Designing an antibody against ribosomal protein uL23

The target is large ribosomal subunit protein uL23 from Onion yellows phytoplasma.

Target sequence: MNKYYDLVKAPIITELTNKLIERQNKYTFKVAKTANKVEIKKALESIFQVKVLSVNTRNVLPQFKRKGKFEGYTSGYKKAICKVAPGQKIEILANE

Starting antibody Fv, with heavy (HC) and light (LC) chains each numbered sequentially: VH: EVKLEESGGGLVQPGGSMKLSCAASGFPFSKHLMDWVRQSPEKGLEWVAEILSKVNNYATNYAESVKGRFTISRDDSRSVVYLQMNNLKPEDTGIYYCTGSEAGYWGQGTTLTVSS VL: DIVLTQSPASLAVSLGQRATISCRASESLIEDDVNDLNWFQQKAGQPPKFLIYAASHLQSGVPARFSGSGSGTDFSLIIHPVEEDDTAVYFCQQDLSDPLTFGGGTKLEIK

Computed backbone of the complex, before any changes:
Amino acid sequence: MNKYYDLVKAPIITELTNKLIERQNKYTFKVAKTANKVEIKKALESIFQVKVLSVNTRNVLPQFKRKGKFEGYTSGYKKAICKVAPGQKIEILANE
Amino acid sequence: EVKLEESGGGLVQPGGSMKLSCAASGFPFSKHLMDWVRQSPEKGLEWVAEILSKVNNYATNYAESVKGRFTISRDDSRSVVYLQMNNLKPEDTGIYYCTGSEAGYWGQGTTLTVSS
Amino acid sequence: DIVLTQSPASLAVSLGQRATISCRASESLIEDDVNDLNWFQQKAGQPPKFLIYAASHLQSGVPARFSGSGSGTDFSLIIHPVEEDDTAVYFCQQDLSDPLTFGGGTKLEIK
């Protein structure tokens, strides 16, 4: 169980990812940079007790940001977009 | 157990209006996208409209054949989705189902007949 | 719009035998190694019932005698062995792109 939480870090919640959940039953997570699709699928299925149909991963590179006189880079990360079987849900929108 | 129960169908003349309701229970209705799908002998099963949850600002989408005439809405406090249908045409005749699209659950349907 | 063409329009199958229903899509339904093709069963006087998702995965509570196969544009629903309770119309449905579209249906009768 702890090994799966080392792979799956946090849900990514944005206007776009909320639409993916409702329209396509796809959930987006920040995952360990070393994780592969098979590991992520197993981790999500174990953590959330759902069937994961597919996993797509992308590396999100560090991005330069400037706000006023301050400059810096965002941290890079790996994201995973995971399609879940119809009728199954992952509880990530619990703010209500 | 998930339950969806449509109501409000009937006989209406061309150009008329009708409002359908779908009462939902057994799932977290307020967090789910809801759809209307209709069925006729001539066209089979057709998707009609969708409405997203509050998180997605209750955004709506419509089939081209009903845009401008139909309005989908929802009341999360009552767990009901509605379909307001205006300027009805004979081609709108059919059985109207509400669905929780991701769950694959369908109500029993309510029949709309548009005929003079 | 993605057109789904089912064949045959109807078939009669003896009790205990195999029924095969085809669905052909006007374009590939593959998305990220998943085929976005579902199957529904509709018995007379009832709403459609969800049978199979992602071309080959059985919905919970669906008997194992139902199975789905195919990929890309060509899909099949297979019922084996056919039972009397299987008399119904069967629909394929794609959820790859808007608008969602359905096949014209295949009526299965037990002879």

Every structure and binding outcome here is a prediction from a modeled interface, not a measurement.

Problem: Explain briefly how HC Ser53Asn + LC Asp32Met changes predicted binding.

Solution: It erodes it severely. In the starting design, HC Ser53 in CDR-H2 hydrogen-bonds to target Glu22 through both backbone and side chain, while LC Asp32 in CDR-L1 forms a salt bridge with target Lys26 and a hydrogen bond with target Asn56. Methionine cannot replace that charge, but the variant has no reliable modeled pose, so the cause is uncertain.

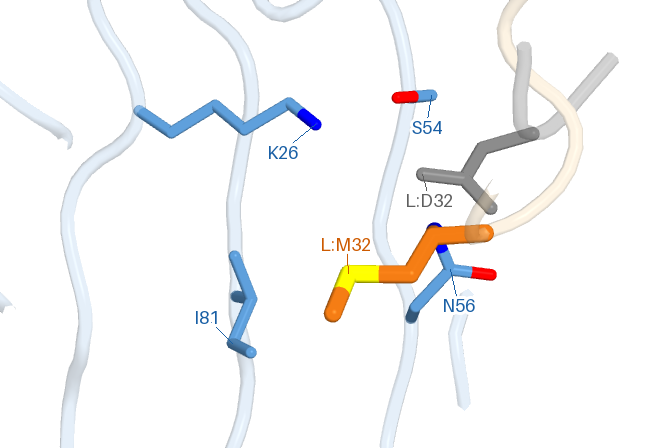
LC Asp32Met near target Lys26 and Asn56, with the old side chain gray, the new one orange and target residues blue. The close-ups each come from a single predicted structure, whose polar contacts are dashed; a bond that most other predictions lack is treated as absent in the text.

Problem: Is the HC His32Tyr + LC Asp36Asn variant predicted to bind more strongly than the start?

Solution: Yes, it appears to. In CDR-H1, histidine only grazes target Glu22 and Lys89, whereas tyrosine rests against Lys89. In CDR-L1, asparagine trades a salt bridge to target Lys83 for a hydrogen bond, and LC Glu31 also loses its bridge to that lysine. The new packing may outweigh these losses, though neither swap is tested alone. Both carry forward.

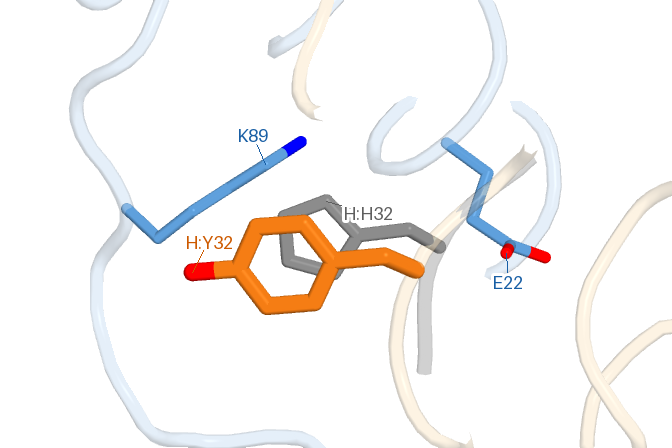
HC His32Tyr beside target Glu22 and Lys89.

Problem: True or false: HC Glu102Arg + LC Gln59Phe would cost the best design so far some binding.

Solution: False; it gains predicted binding. LC position 59 in CDR-L2, previously without a stable contact, now lays a ring against target Pro86, and HC Lys31 reaches target Asn95. The CDR-H3 swap looks unfavorable, giving up a salt bridge with target Lys89 and putting a positive charge near target Arg23. Added packing may compensate. Both swaps are kept.

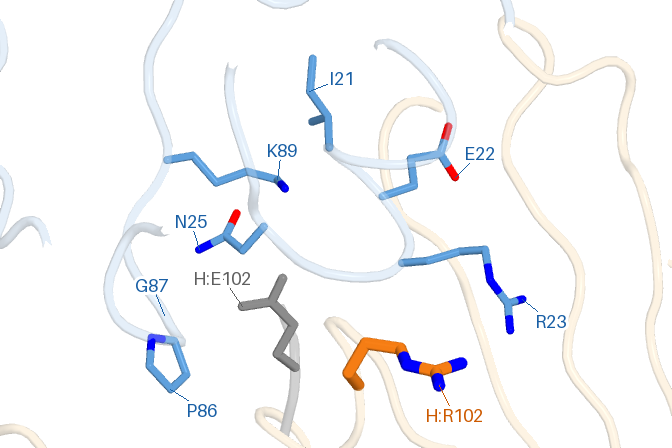
HC Glu102Arg among target Arg23, Asn25, Pro86 and Lys89.

Problem: Compared with the best design so far, does HC Leu52Phe + LC His57Asp improve binding?

Solution: No, predicted binding is on a par. Leucine touches target Glu22, and phenylalanine extends this to Lys19 and Arg23. In CDR-L2, aspartate turns packing against target Lys51 into a salt bridge. These extra contacts bring no evident benefit, and neither swap is kept.

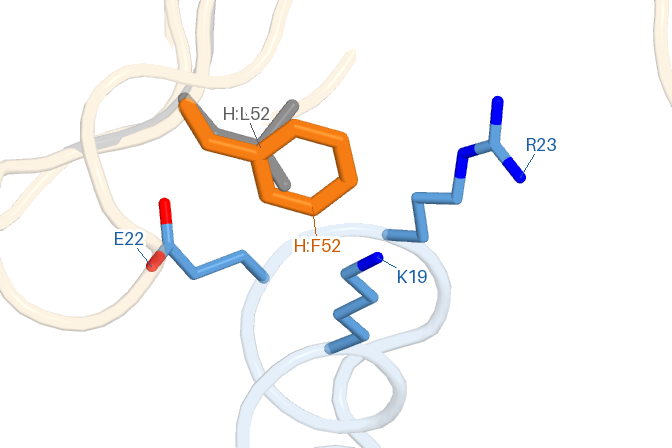
HC Leu52Phe with target Lys19, Glu22 and Arg23.

Problem: Determine whether HC Tyr32Gln + HC Ser53Leu retains, exceeds or falls short of the binding of the best design so far.

Solution: It is predicted to fall far short. Glutamine still lies against target Lys89, but leucine replaces serine's hydrogen bonds to target Glu22 with simple packing. Nearby, HC Asn56 loses its bond to the backbone of target Asn18. A greasy side chain crowding a carboxylate is a plausible cause.

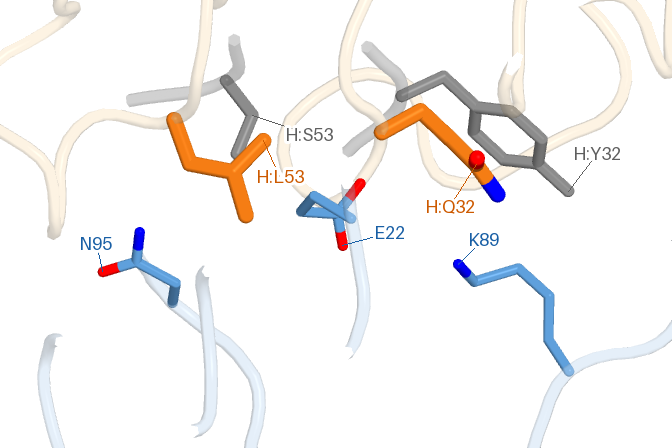
HC Ser53Leu + HC Tyr32Gln near target Glu22, Lys89 and Asn95.

Problem: With HC Leu33Ile + HC Leu52Asn, would the antibody hold the target more firmly?

Solution: No, much less firmly in the model. Both leucines pack against target Glu22, and HC Leu33 also meets target Arg23. Isoleucine keeps only the Glu22 contact, adding a backbone hydrogen bond, while asparagine bonds to Arg23. The pose shifts, and HC Asn56 loses hold of target Asn18. The leucines may help seat the antibody on this helix.

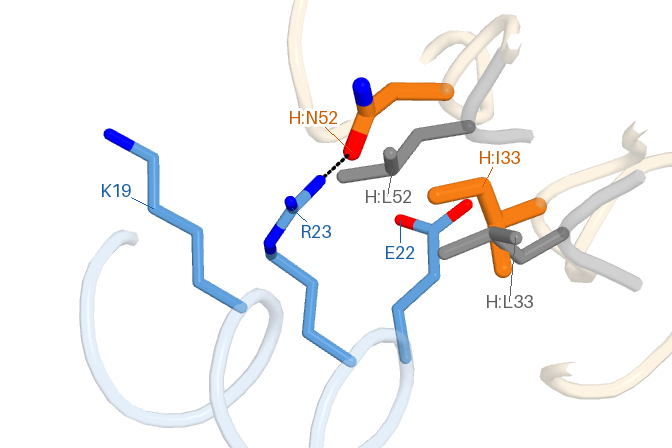
HC Leu33Ile + HC Leu52Asn beside target Lys19, Glu22 and Arg23.

Problem: Explain what HC Tyr32Phe + LC Phe59Pro does to binding.

Solution: It erodes predicted binding. Phenylalanine preserves tyrosine's packing against target Lys89, but proline gives up the contact with target Pro86, and HC Lys31 leaves target Asn95. Lost packing could explain this, although the missing tyrosine hydroxyl may also matter.

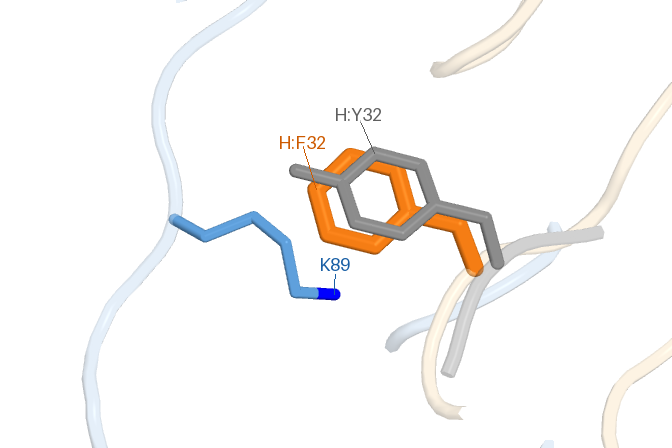
HC Tyr32Phe next to target Lys89.

Problem: Is the LC Asn36Gln + LC Tyr53His variant predicted to bind more strongly?

Solution: No, it appears to bind more weakly. Glutamine maintains the hydrogen bond to target Lys83. The framework tyrosine covers target Leu53, Ala85 and Pro86, whereas histidine misses Leu53. A smaller, more polar ring probably suits this hydrophobic patch less well.

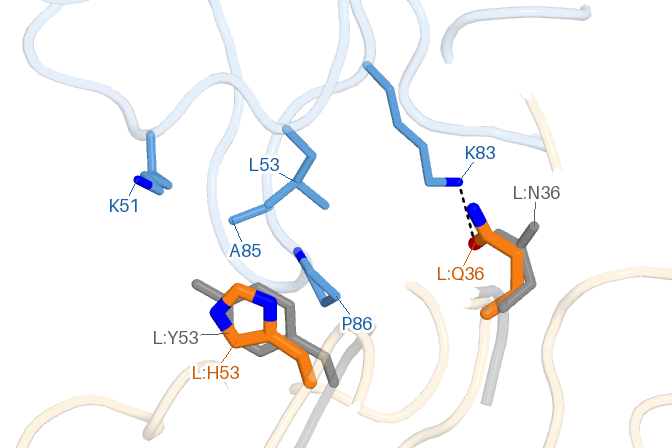
LC Tyr53His + LC Asn36Gln with target Leu53, Lys83, Ala85 and Pro86.

Problem: True or false: HC Leu33Ile + HC Ser53Asn would cost the antibody some binding.

Solution: True, predicted binding drops sharply. The original residues pack against target Glu22 and Arg23 and hydrogen-bond to Glu22. The variant cannot be placed with confidence, so its contacts are unknown. Each swap has already appeared in another poor pairing, which makes both suspect without separating their effects.

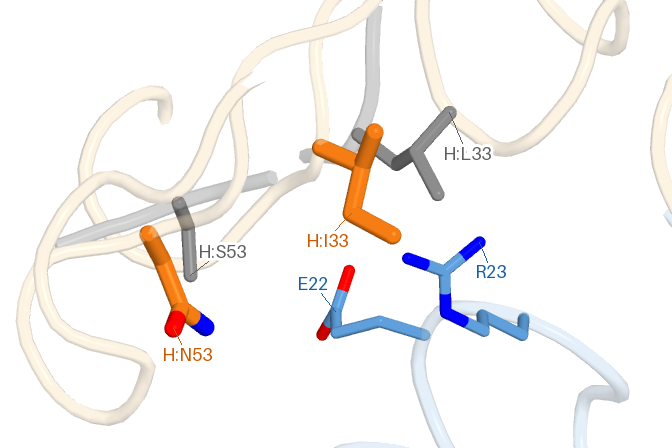
HC Leu33Ile + HC Ser53Asn near target Glu22 and Arg23.

Problem: Against the best design so far, can you tell whether HC Lys31Val + HC Tyr32Arg has improved binding?

Solution: It has not; computed binding is comparable. Valine loses lysine's contact with target Asn95 and only brushes target Glu22. Arginine, like tyrosine, packs against target Lys89, despite their shared charge. This suggests that a ring is not essential here. Neither swap is kept.

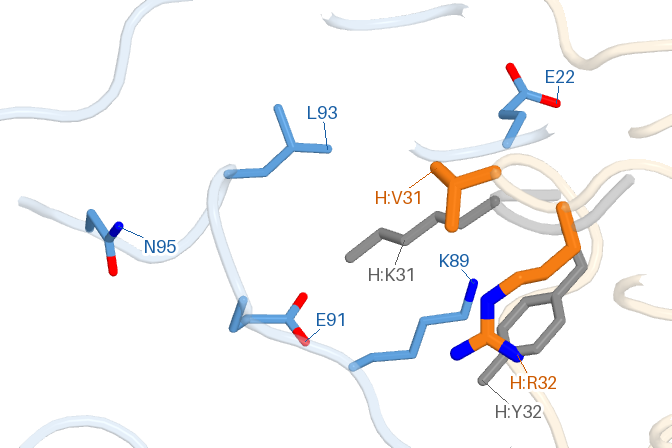
HC Lys31Val + HC Tyr32Arg among target Glu22, Lys89, Glu91 and Asn95.

Problem: Does HC Tyr32Ile + HC Arg102Ser retain, exceed or fall short of the binding of the best design so far?

Solution: It falls short in the prediction. Isoleucine scarcely reaches target Lys89, where tyrosine packs. Serine removes the positive charge near target Arg23 but only skims Pro86. HC Lys31 exchanges target Asn95 for a salt bridge with target Glu91. The more favorable charges apparently cannot make up for the lost packing.

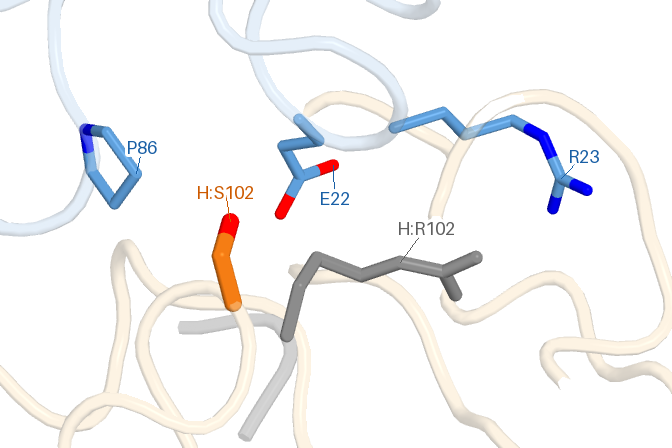
HC Arg102Ser with target Glu22, Arg23 and Pro86.

Problem: If it carried HC Ser101Asn + LC Tyr53Trp, would the antibody grip the target more firmly?

Solution: No, the predicted grip is far weaker. Asparagine, like serine, makes only glancing contact around target Gly87. Tryptophan keeps tyrosine's contacts with target Leu53, Ala85 and Pro86 and adds Lys51. The contacts do not explain the decline.

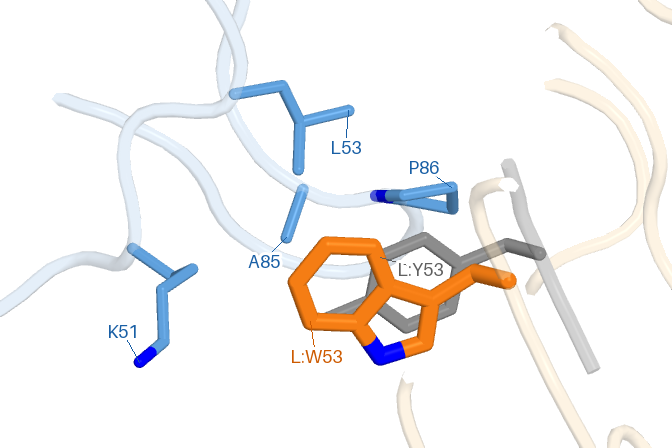
LC Tyr53Trp beside target Lys51, Leu53, Ala85 and Pro86.

Problem: Say briefly how HC Asn56Tyr + LC His57Asn changes binding.

Solution: It greatly erodes modeled binding. HC Asn56 in CDR-H2 hydrogen-bonds to target Glu22 and the backbone of Asn18. Tyrosine loses both bonds, instead spreading along the helix and bonding to the backbone of target Lys19. HC Val55 loses its contact with target Asn18, and the LC swap loosens contact with target Lys51. A bulky ring may be a poor substitute for asparagine's compact polar fit.

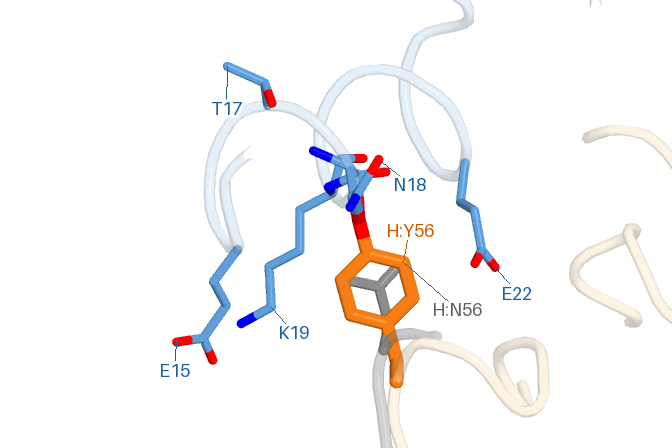
HC Asn56Tyr alongside target Glu15, Asn18, Lys19 and Glu22.

Problem: Is the HC Ser53His + LC Asp32Tyr variant expected to bind more strongly?

Solution: No, it is expected to bind far more weakly. Histidine preserves the hydrogen bonds to target Glu22 and adds packing, while tyrosine retains aspartate's bond and packing with target Asn56. These contacts leave the result unexplained, though added bulk or the loss of negative charge near target Lys26 might contribute.

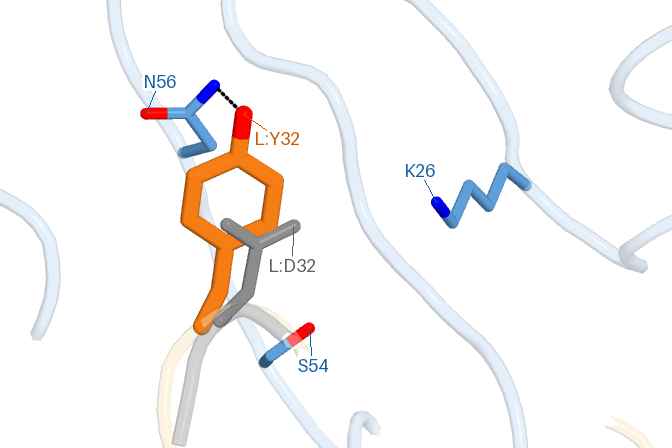
LC Asp32Tyr near target Lys26, Ser54 and Asn56.

Problem: True or false: HC Ser101Asp + HC Gly104Ile would cost the antibody some binding.

Solution: False; it gains predicted binding. In CDR-H3, serine hardly meets target Gly87, and glycine has no lasting contact. Aspartate now forms a salt bridge with target Lys89, and isoleucine packs against target Pro86. HC Leu33 gains a backbone bond to target Glu22, while HC Lys31 leaves target Asn95. Both swaps suit their partners chemically, so either may contribute, and both are kept.

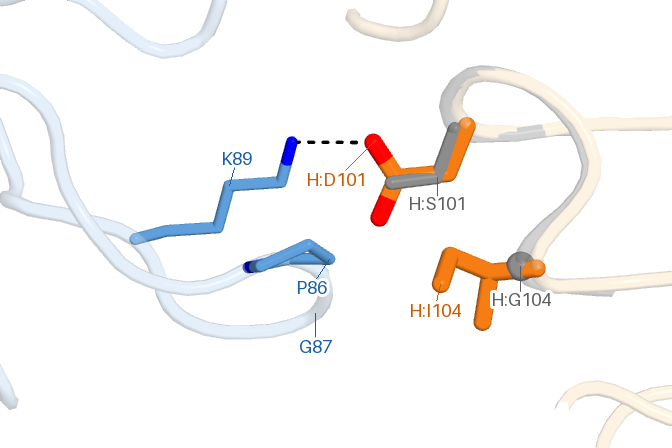
HC Ser101Asp + HC Gly104Ile with target Pro86, Gly87 and Lys89.

The best design overall carries HC His32Tyr + HC Ser101Asp + HC Glu102Arg + HC Gly104Ile + LC Asp36Asn + LC Gln59Phe. It is predicted to bind far better than the start, with a confidently modeled interface.

Final sequence: VH: EVKLEESGGGLVQPGGSMKLSCAASGFPFSKYLMDWVRQSPEKGLEWVAEILSKVNNYATNYAESVKGRFTISRDDSRSVVYLQMNNLKPEDTGIYYCTGDRAIYWGQGTTLTVSS VL: DIVLTQSPASLAVSLGQRATISCRASESLIEDDVNNLNWFQQKAGQPPKFLIYAASHLFSGVPARFSGSGSGTDFSLIIHPVEEDDTAVYFCQQDLSDPLTFGGGTKLEIK

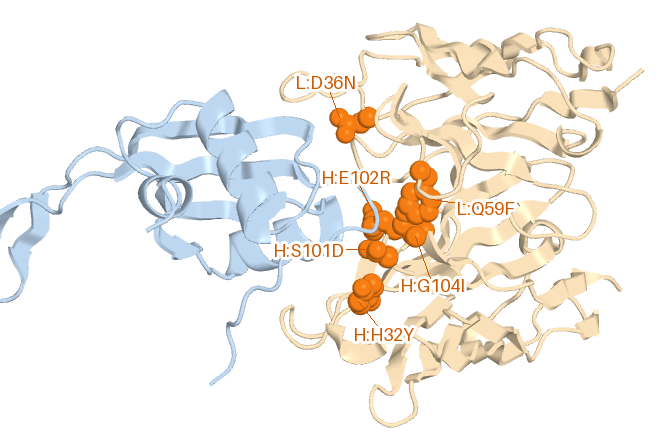
The final complex, with the target pale blue, the antibody pale orange and side chains that differ from the start as orange spheres.

On the target helix, the predictions favor compact hydrogen-bonding residues, HC Ser53 and HC Asn56, around target Glu22 and Asn18. HC Leu33 and HC Leu52 supply packing beside them, and acidic HC Glu50 and LC Asp98 pair with target Arg23.

Over target Leu53, Ala85 and Pro86, they favor nonpolar and aromatic cover from LC Val34, LC Phe50, LC Tyr53 and HC Ile104. LC Phe59 arrives with an improvement, although its Pro86 contact is not evident in the final model. Target Lys89 is well served by a large side chain at HC position 32 and an acid at HC position 101. On the target strands, acidic or polar LC Glu31, LC Asp32 and LC Asn36 meet Lys26, Asn56 and Lys83, respectively.

The predictions disfavor variants that enlarge HC Ser53 or HC Asn56, put isoleucine at HC position 33, replace LC Asp32 or LC Tyr53, or strip packing from target Pro86 or Lys89. Because every variant contains two swaps, these preferences for individual positions remain inferences.